Side-chain swaps in a nanobody against a Paenibacillus DUF3006 protein

The target was a DUF3006 domain-containing protein from Paenibacillus, or possibly one domain of it: MKSKQAAQEQENYVMLEKNYVLRLKRLPDGVEGDVIMLDAKKPGQATHLFDAPKQSSVDELSAWARQALEAFREG

The starting binder was a 117-residue nanobody: QLQLVESGGGLVQAGGSLRLSCTASGSTLEMGWFRQGPGKEREFVAYIVVPNGDTYYADSVKGRFTISRDNAKNTLYLQMNSLKSEDTAVYYCAALPASSSEGSKVWGKGTRVTVSS

Folding the sequences together gives this model.
Amino acid sequence: MKSKQAAQEQENYVMLEKNYVLRLKRLPDGVEGDVIMLDAKKPGQATHLFDAPKQSSVDELSAWARQALEAFREG
Amino acid sequence: QLQLVESGGGLVQAGGSLRLSCTASGSTLEMGWFRQGPGKEREFVAYIVVPNGDTYYADSVKGRFTISRDNAKNTLYLQMNSLKSEDTAVYYCAALPASSSEGSKVWGKGTRVTVSS
């Protein structure tokens, strides 16, 4: 790896789409997190949208978060 | 807990240049600069969205200030050119942690910039 810090940054979040980020919290038996909207038009005012419940893997959590984000925007 | 350490402030003559630095102790999703002049409210200066590199500037500094980031060092820079007396302020670094376990937006202690004629 060119940098441990750069690799850790990629491991701490998943970009769901432009300006929507799933932040990860890794647990001994899974992963949970929250979904943040980065609002570039309101600098420094990123918005917490919802929590993401524990899943067994990052892939499963990401899939859940993408579906939940779509539902969130329709509601 | 994410910590931010600013440096680079000082006294500079109008028309001069100064570069501010802010080092984060961990990964961030957003980083930016705000400032507070004497008797004024804290105001936005410049911001960067870390994953994609998008930058944003207050109208009062566009064309004179440049925000940039060294991802490997978790360090944010503000290059300030063509400084004016109205740029005199305490400059604060702010960042959003990349990990949900580190909470919400964090602020540095600030670094003072004084622009003299």

The site combined target strand residues, notably Tyr13, Met15, Val21 and Arg23, with a loop spanning Leu38 to Ala46. Numbering runs sequentially along each chain, without an antibody scheme. All structures and binding outcomes here were computed, and none was measured. Each round made its swaps in the current lead, the best nanobody up to that point.

1. With glutamate 30 to phenylalanine, serine 99 to arginine and lysine 105 to arginine, the binder was predicted to hold the target about as firmly as before. Phe30 reached beyond target Leu38 to Gly44, Gln45 and Ala46, Arg99 hydrogen-bonded to target Asn12, and Arg105 kept lysine's contacts with target Gly44. The extra contacts brought no clear benefit, so the starting design remained the current lead.

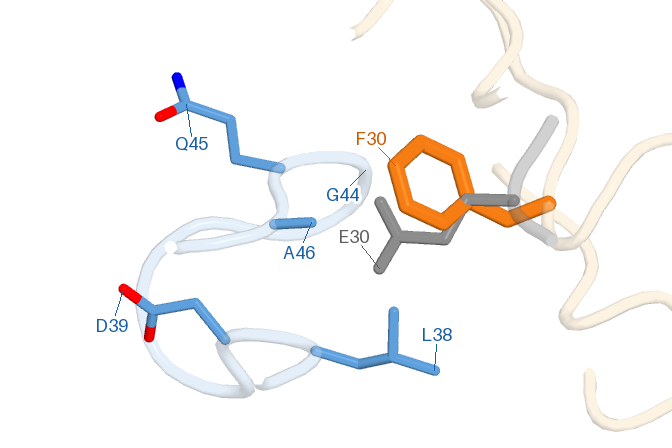
Glutamate 30 to phenylalanine near target Leu38 and Gln45, with the old side chain gray, the new one orange and target residues blue. These views use one predicted model apiece and draw its polar contacts as dashes; the text goes by what most predictions agree on, which may be fewer bonds.

2. After serine 100 to lysine, binding was expected to increase. Serine had simply rested against target Arg23. The longer, positive lysine also lay along target Lys25, Gly33 and Asp34, formed salt bridges with Glu32 and Asp51, and hydrogen-bonded to the backbones of Leu24 and Gly33. Reaching this acidic patch probably helped in this pose, and the swap was carried forward.

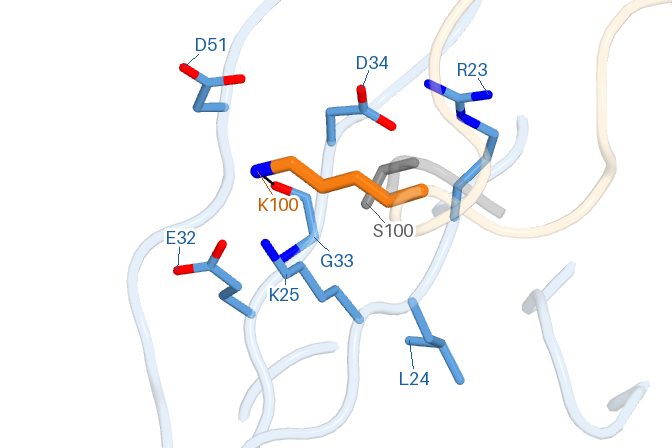
Serine 100 to lysine among target Arg23, Glu32, Asp34 and Asp51.

3. The form carrying tyrosine 47 to tryptophan, asparagine 52 to threonine and tyrosine 56 to tryptophan was modelled as gripping more tightly. Trp47 added target Ala40 to its contacts with Pro43 and Gly44, Thr52 settled against target Lys18, and Trp56 traded target Pro43 for Lys41. Binder Glu30 and Val49 also gained loop contacts. Broader rings may have covered the target loop better, and all three swaps entered the current lead.

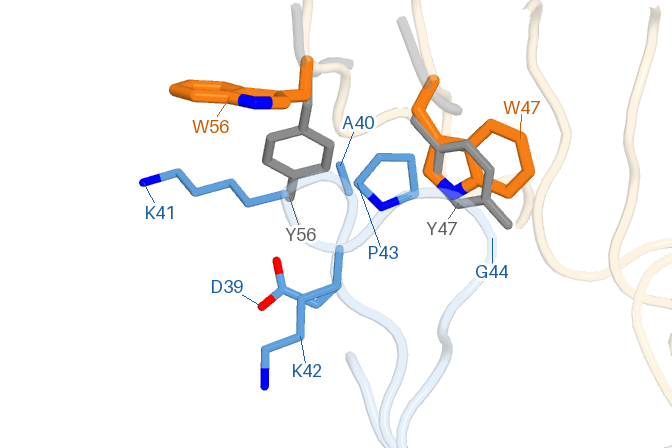
Tyrosines 47 and 56 to tryptophan beside target Ala40, Lys41 and Pro43.

4. Swapping valine 49 to tyrosine, serine 99 to arginine and lysine 105 to serine weakened predicted affinity. Tyr49 kept target Leu38 but lost Asp39 and Ala40, while the short Ser105 let go of target Gly44. Arg99's hydrogen bond to target Asn12 apparently could not offset the looser hold on the loop, and the swaps were dropped.

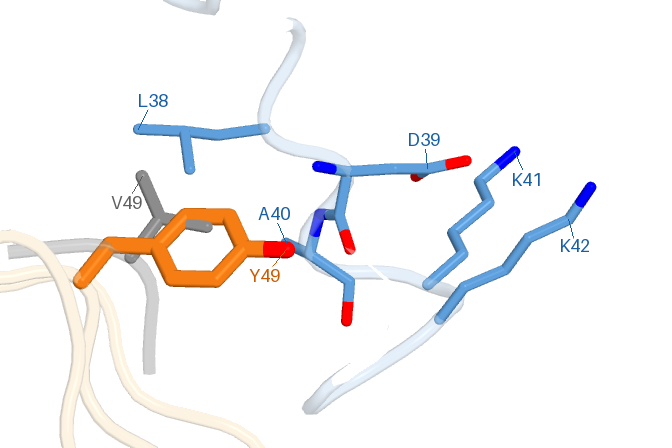
Valine 49 to tyrosine near target Leu38, Asp39 and Ala40.

5. With leucine 29 to arginine, alanine 98 to lysine and serine 101 to aspartate, the binder was predicted to hold far less firmly. Leu29 had nestled against target Tyr13, Val21, Arg23 and Leu38, and Ala98 against that same tyrosine. Charges plausibly suited this largely hydrophobic patch poorly, but no reliable pose emerged to show it.

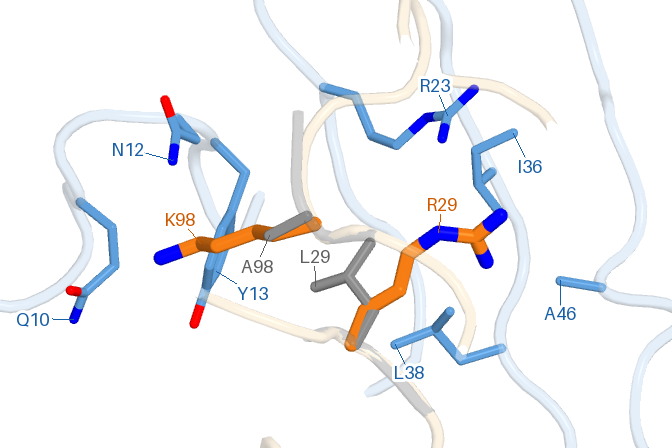
Leucine 29 to arginine and alanine 98 to lysine, overlaid on the earlier pose near target Tyr13 and Arg23.

6. After glycine 103 to asparagine, binding was expected to fall below the current lead's. Glycine had hydrogen-bonded to target Arg23 through its backbone, whereas asparagine used its side chain. Binder Lys100 also lost its backbone bond to target Leu24, suggesting that asparagine disturbed this arrangement of the binder's loop.

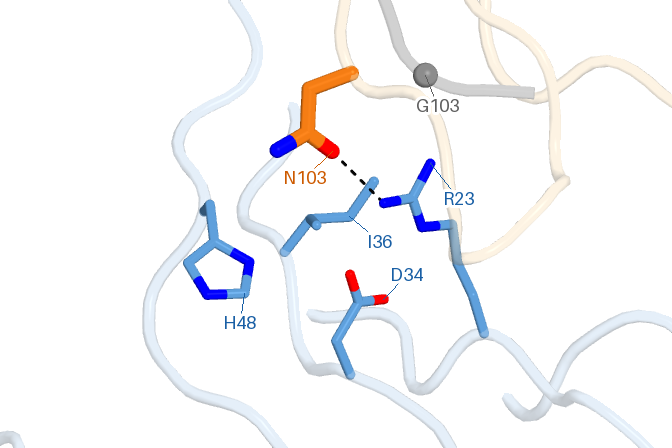
Glycine 103 to asparagine near target Arg23 and Ile36, with the earlier binder overlaid on the new pose.

7. The threonine 52 to asparagine form gripped about as tightly in the prediction. Packing against target Lys18 gave way to a hydrogen bond with target Asn19. Either small polar residue seemed acceptable, which pointed toward the tryptophans for round 3's gain. Thr52 stayed.

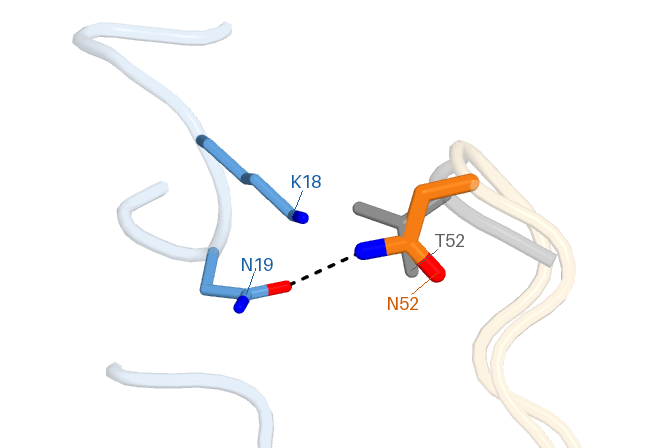
Threonine 52 to asparagine beside target Lys18 and Asn19.

8. Swapping valine 49 to alanine, alanine 98 to serine and serine 99 to arginine greatly weakened computed affinity. Ser98 and Arg99 still touched target Tyr13 and Asn12, respectively, but Ala49 lost valine's contacts with target Leu38, Asp39 and Ala40. As in round 4, neighboring loop contacts also vanished, making the missing valine a likely but unproven cause.

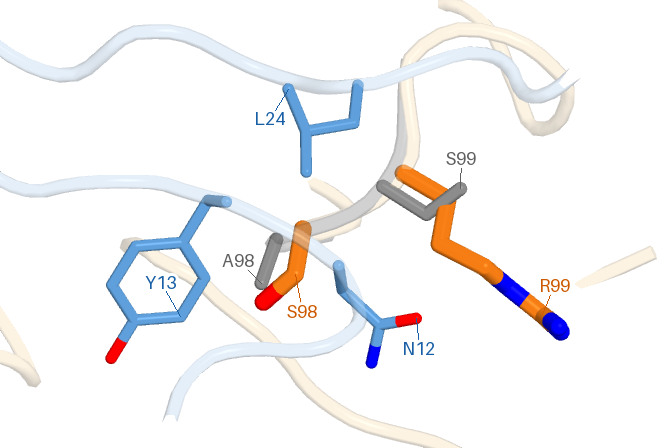
Serine 99 to arginine and alanine 98 to serine near target Asn12 and Tyr13.

9. With tryptophan 56 to tyrosine, the binder was predicted to hold less firmly. Tyrosine hydrogen-bonded to the backbone of target Ala40 and touched Pro43 instead of Lys41, but binder Glu30 and Val49 both lost target Asp39. The larger ring may have supported those neighbors in this pose, and Trp56 stayed.

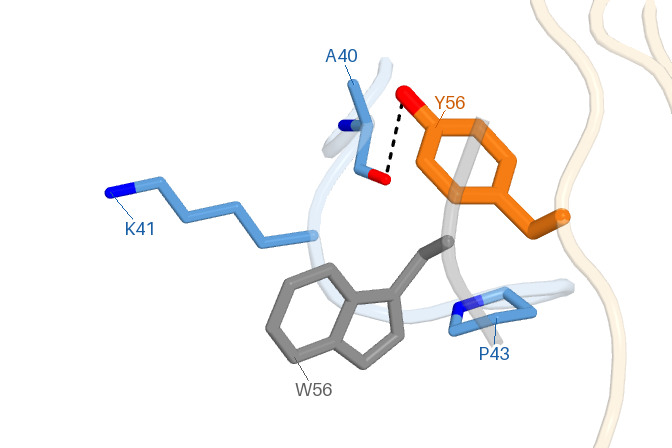
Tryptophan 56 to tyrosine beside target Ala40, Lys41 and Pro43.

10. After serine 27 to tyrosine, aspartate 54 to arginine and serine 99 to leucine, binding was expected to drop sharply. Both serines had sat by target Asn12, and Asp54 had grazed target Lys18. Added bulk or charge repulsion could have been responsible, but the pose was too uncertain to tell.

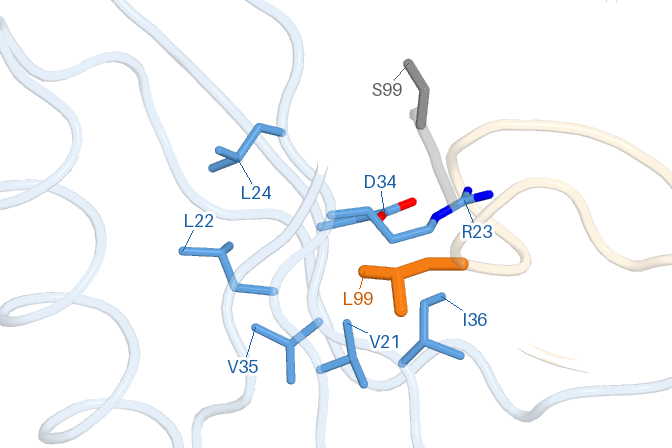
Serine 99 to leucine, overlaid on the earlier pose near target Arg23 and Leu24.

11. The form carrying tryptophan 47 to tyrosine, serine 99 to arginine and lysine 100 to glycine was modelled as gripping less tightly. Tyr47 lost target Ala40. Gly100 kept the backbone bond to target Leu24 but gave up lysine's packing and its salt bridge with target Glu32. These losses seemingly outweighed Arg99's hydrogen bond to target Asn12, and the round 3 design remained the current lead.

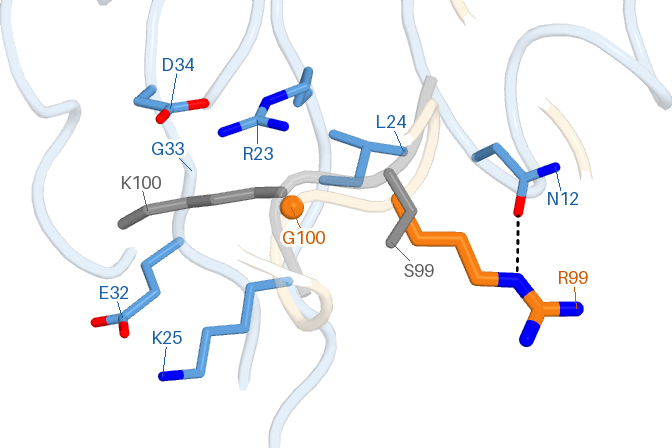
Lysine 100 to glycine and serine 99 to arginine near target Asn12, Leu24 and Glu32.

12. Swapping leucine 29 to tryptophan, proline 51 to glutamine and serine 101 to asparagine severely weakened predicted affinity. Leu29 and Pro51 had covered hydrophobic target residues, including Val21, Met15 and Leu38. A bulky ring and a polar amide may have fitted badly there, although the variant could not be placed reliably.

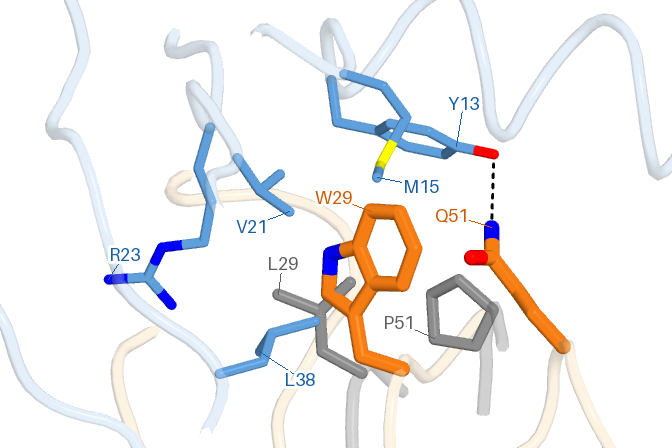
Leucine 29 to tryptophan and proline 51 to glutamine near target Tyr13, Met15 and Val21.

13. With tryptophan 56 to tyrosine, lysine 100 to glycine and glycine 103 to asparagine, the binder was predicted to hold more firmly. The pose shifted. Asn103 now hydrogen-bonded to target Arg23, Gln45 and Ala46, while Gly100 only brushed target Arg23 and Tyr56 kept target Ala40. Binder Leu29 and Glu30 left target Leu38. Each swap had appeared in an earlier loser, so their effects seemed interdependent: perhaps a flexible glycine in place of the anchored lysine let Asn103 reach the target loop. This variant became the current lead.

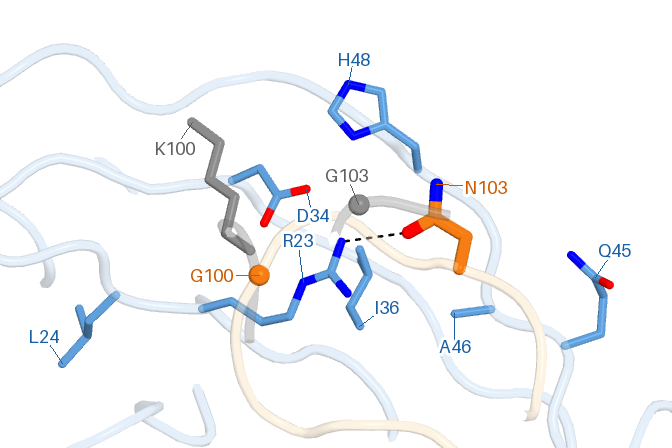
Lysine 100 to glycine and glycine 103 to asparagine near target Arg23, Gln45 and Ala46.

14. After proline 51 to phenylalanine, serine 99 to leucine and lysine 105 to histidine, binding was expected to decrease steeply. Pro51 had rested on target Tyr13 and Met15, Ser99 had touched target Asn12, and Lys105 had bonded to the target backbone at Pro43 and Gly44. With three contact points altered and no trustworthy pose, the cause stayed unclear.

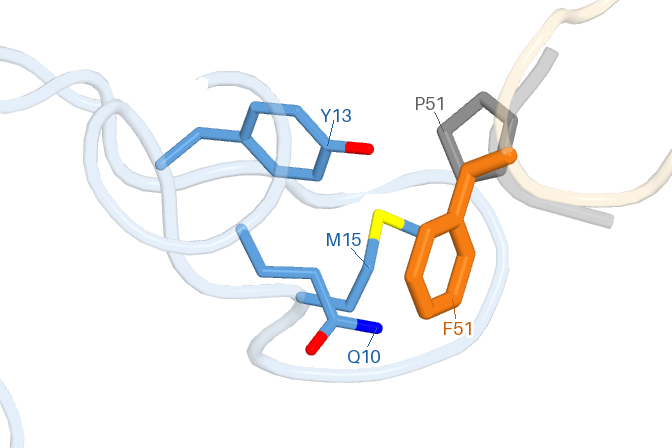
Proline 51 to phenylalanine beside target Tyr13 and Met15.

15. The form carrying tryptophan 47 to histidine, valine 50 to tryptophan and serine 99 to threonine gripped far less tightly in the prediction. His47 gained target Ala40 but lost Gly44, position 50 made no lasting contact either way, and Thr99 kept target Asn12. Binder Leu96, Ser104 and Lys105 each lost a contact with the target loop, which may explain part of the drop.

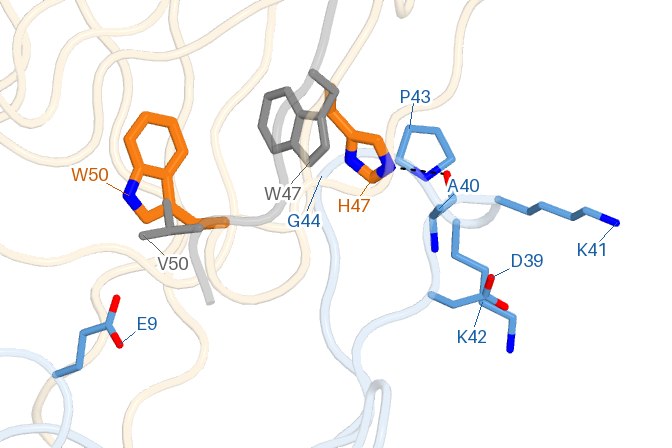
Tryptophan 47 to histidine and valine 50 to tryptophan, with target Ala40, Pro43 and Gly44.

16. Swapping leucine 96 to histidine greatly weakened computed affinity. Leucine had lain against target Gly44. The more polar histidine met target Ala46 instead, and binder Asn103 lost its backbone bond and packing there. Histidine probably displaced a valuable neighbor, and Leu96 stayed.

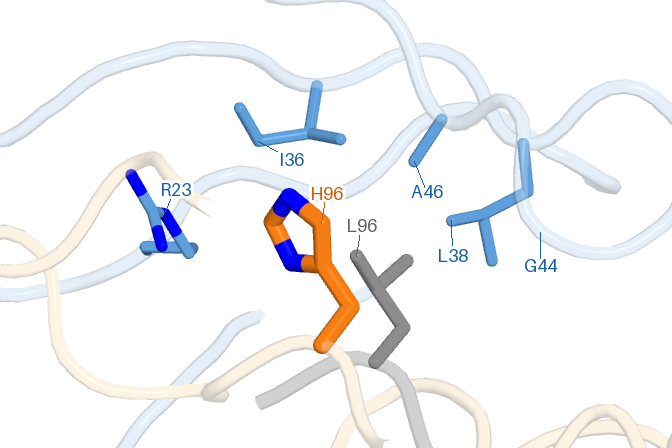
Leucine 96 to histidine near target Gly44 and Ala46.

The best design overall came from round 13: QLQLVESGGGLVQAGGSLRLSCTASGSTLEMGWFRQGPGKEREFVAWIVVPTGDTYYADSVKGRFTISRDNAKNTLYLQMNSLKSEDTAVYYCAALPASGSENSKVWGKGTRVTVSS

It differed from the start by tyrosine 47 to tryptophan, asparagine 52 to threonine, serine 100 to glycine and glycine 103 to asparagine. Its predicted binding was far better than the start's, and its interface was modelled with confidence.

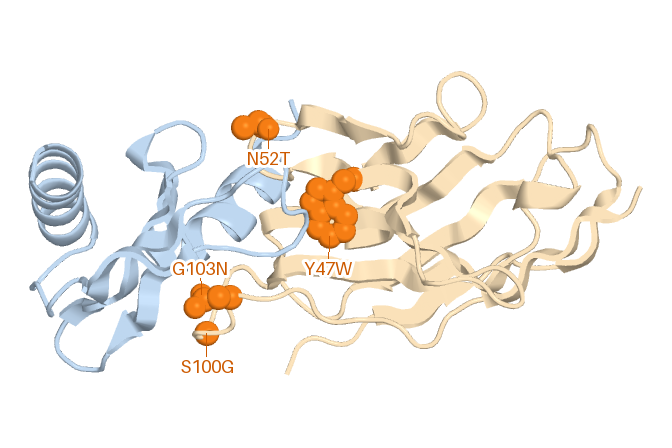
The final complex, with the target pale blue, the binder pale orange and side chains that differ from the start as orange spheres.

Against this target, the predictions favored compact nonpolar side chains over the strands, with binder Leu29, Pro51 and Ala98 covering target Tyr13, Met15 and Val21. On the target loop, they favored aromatic and aliphatic packing from binder Phe44, Trp47, Tyr56 and Leu96, supported by hydrogen bonds from Glu30, Asn103, Ser104 and Lys105. At the edges, binder serines 27 and 99 met target Asn12, and binder Asp54 paired with target Lys18.

Some choices were favored as sets: binder Trp56, Lys100 and Gly103 suited the earlier pose, while Tyr56, Gly100 and Asn103 did better in the shifted one. The predictions argued most clearly against histidine at binder position 96. More tentatively, because those swaps came in groups, they argued against charge or bulk at positions 29 and 98, and against replacing Pro51 or Val49.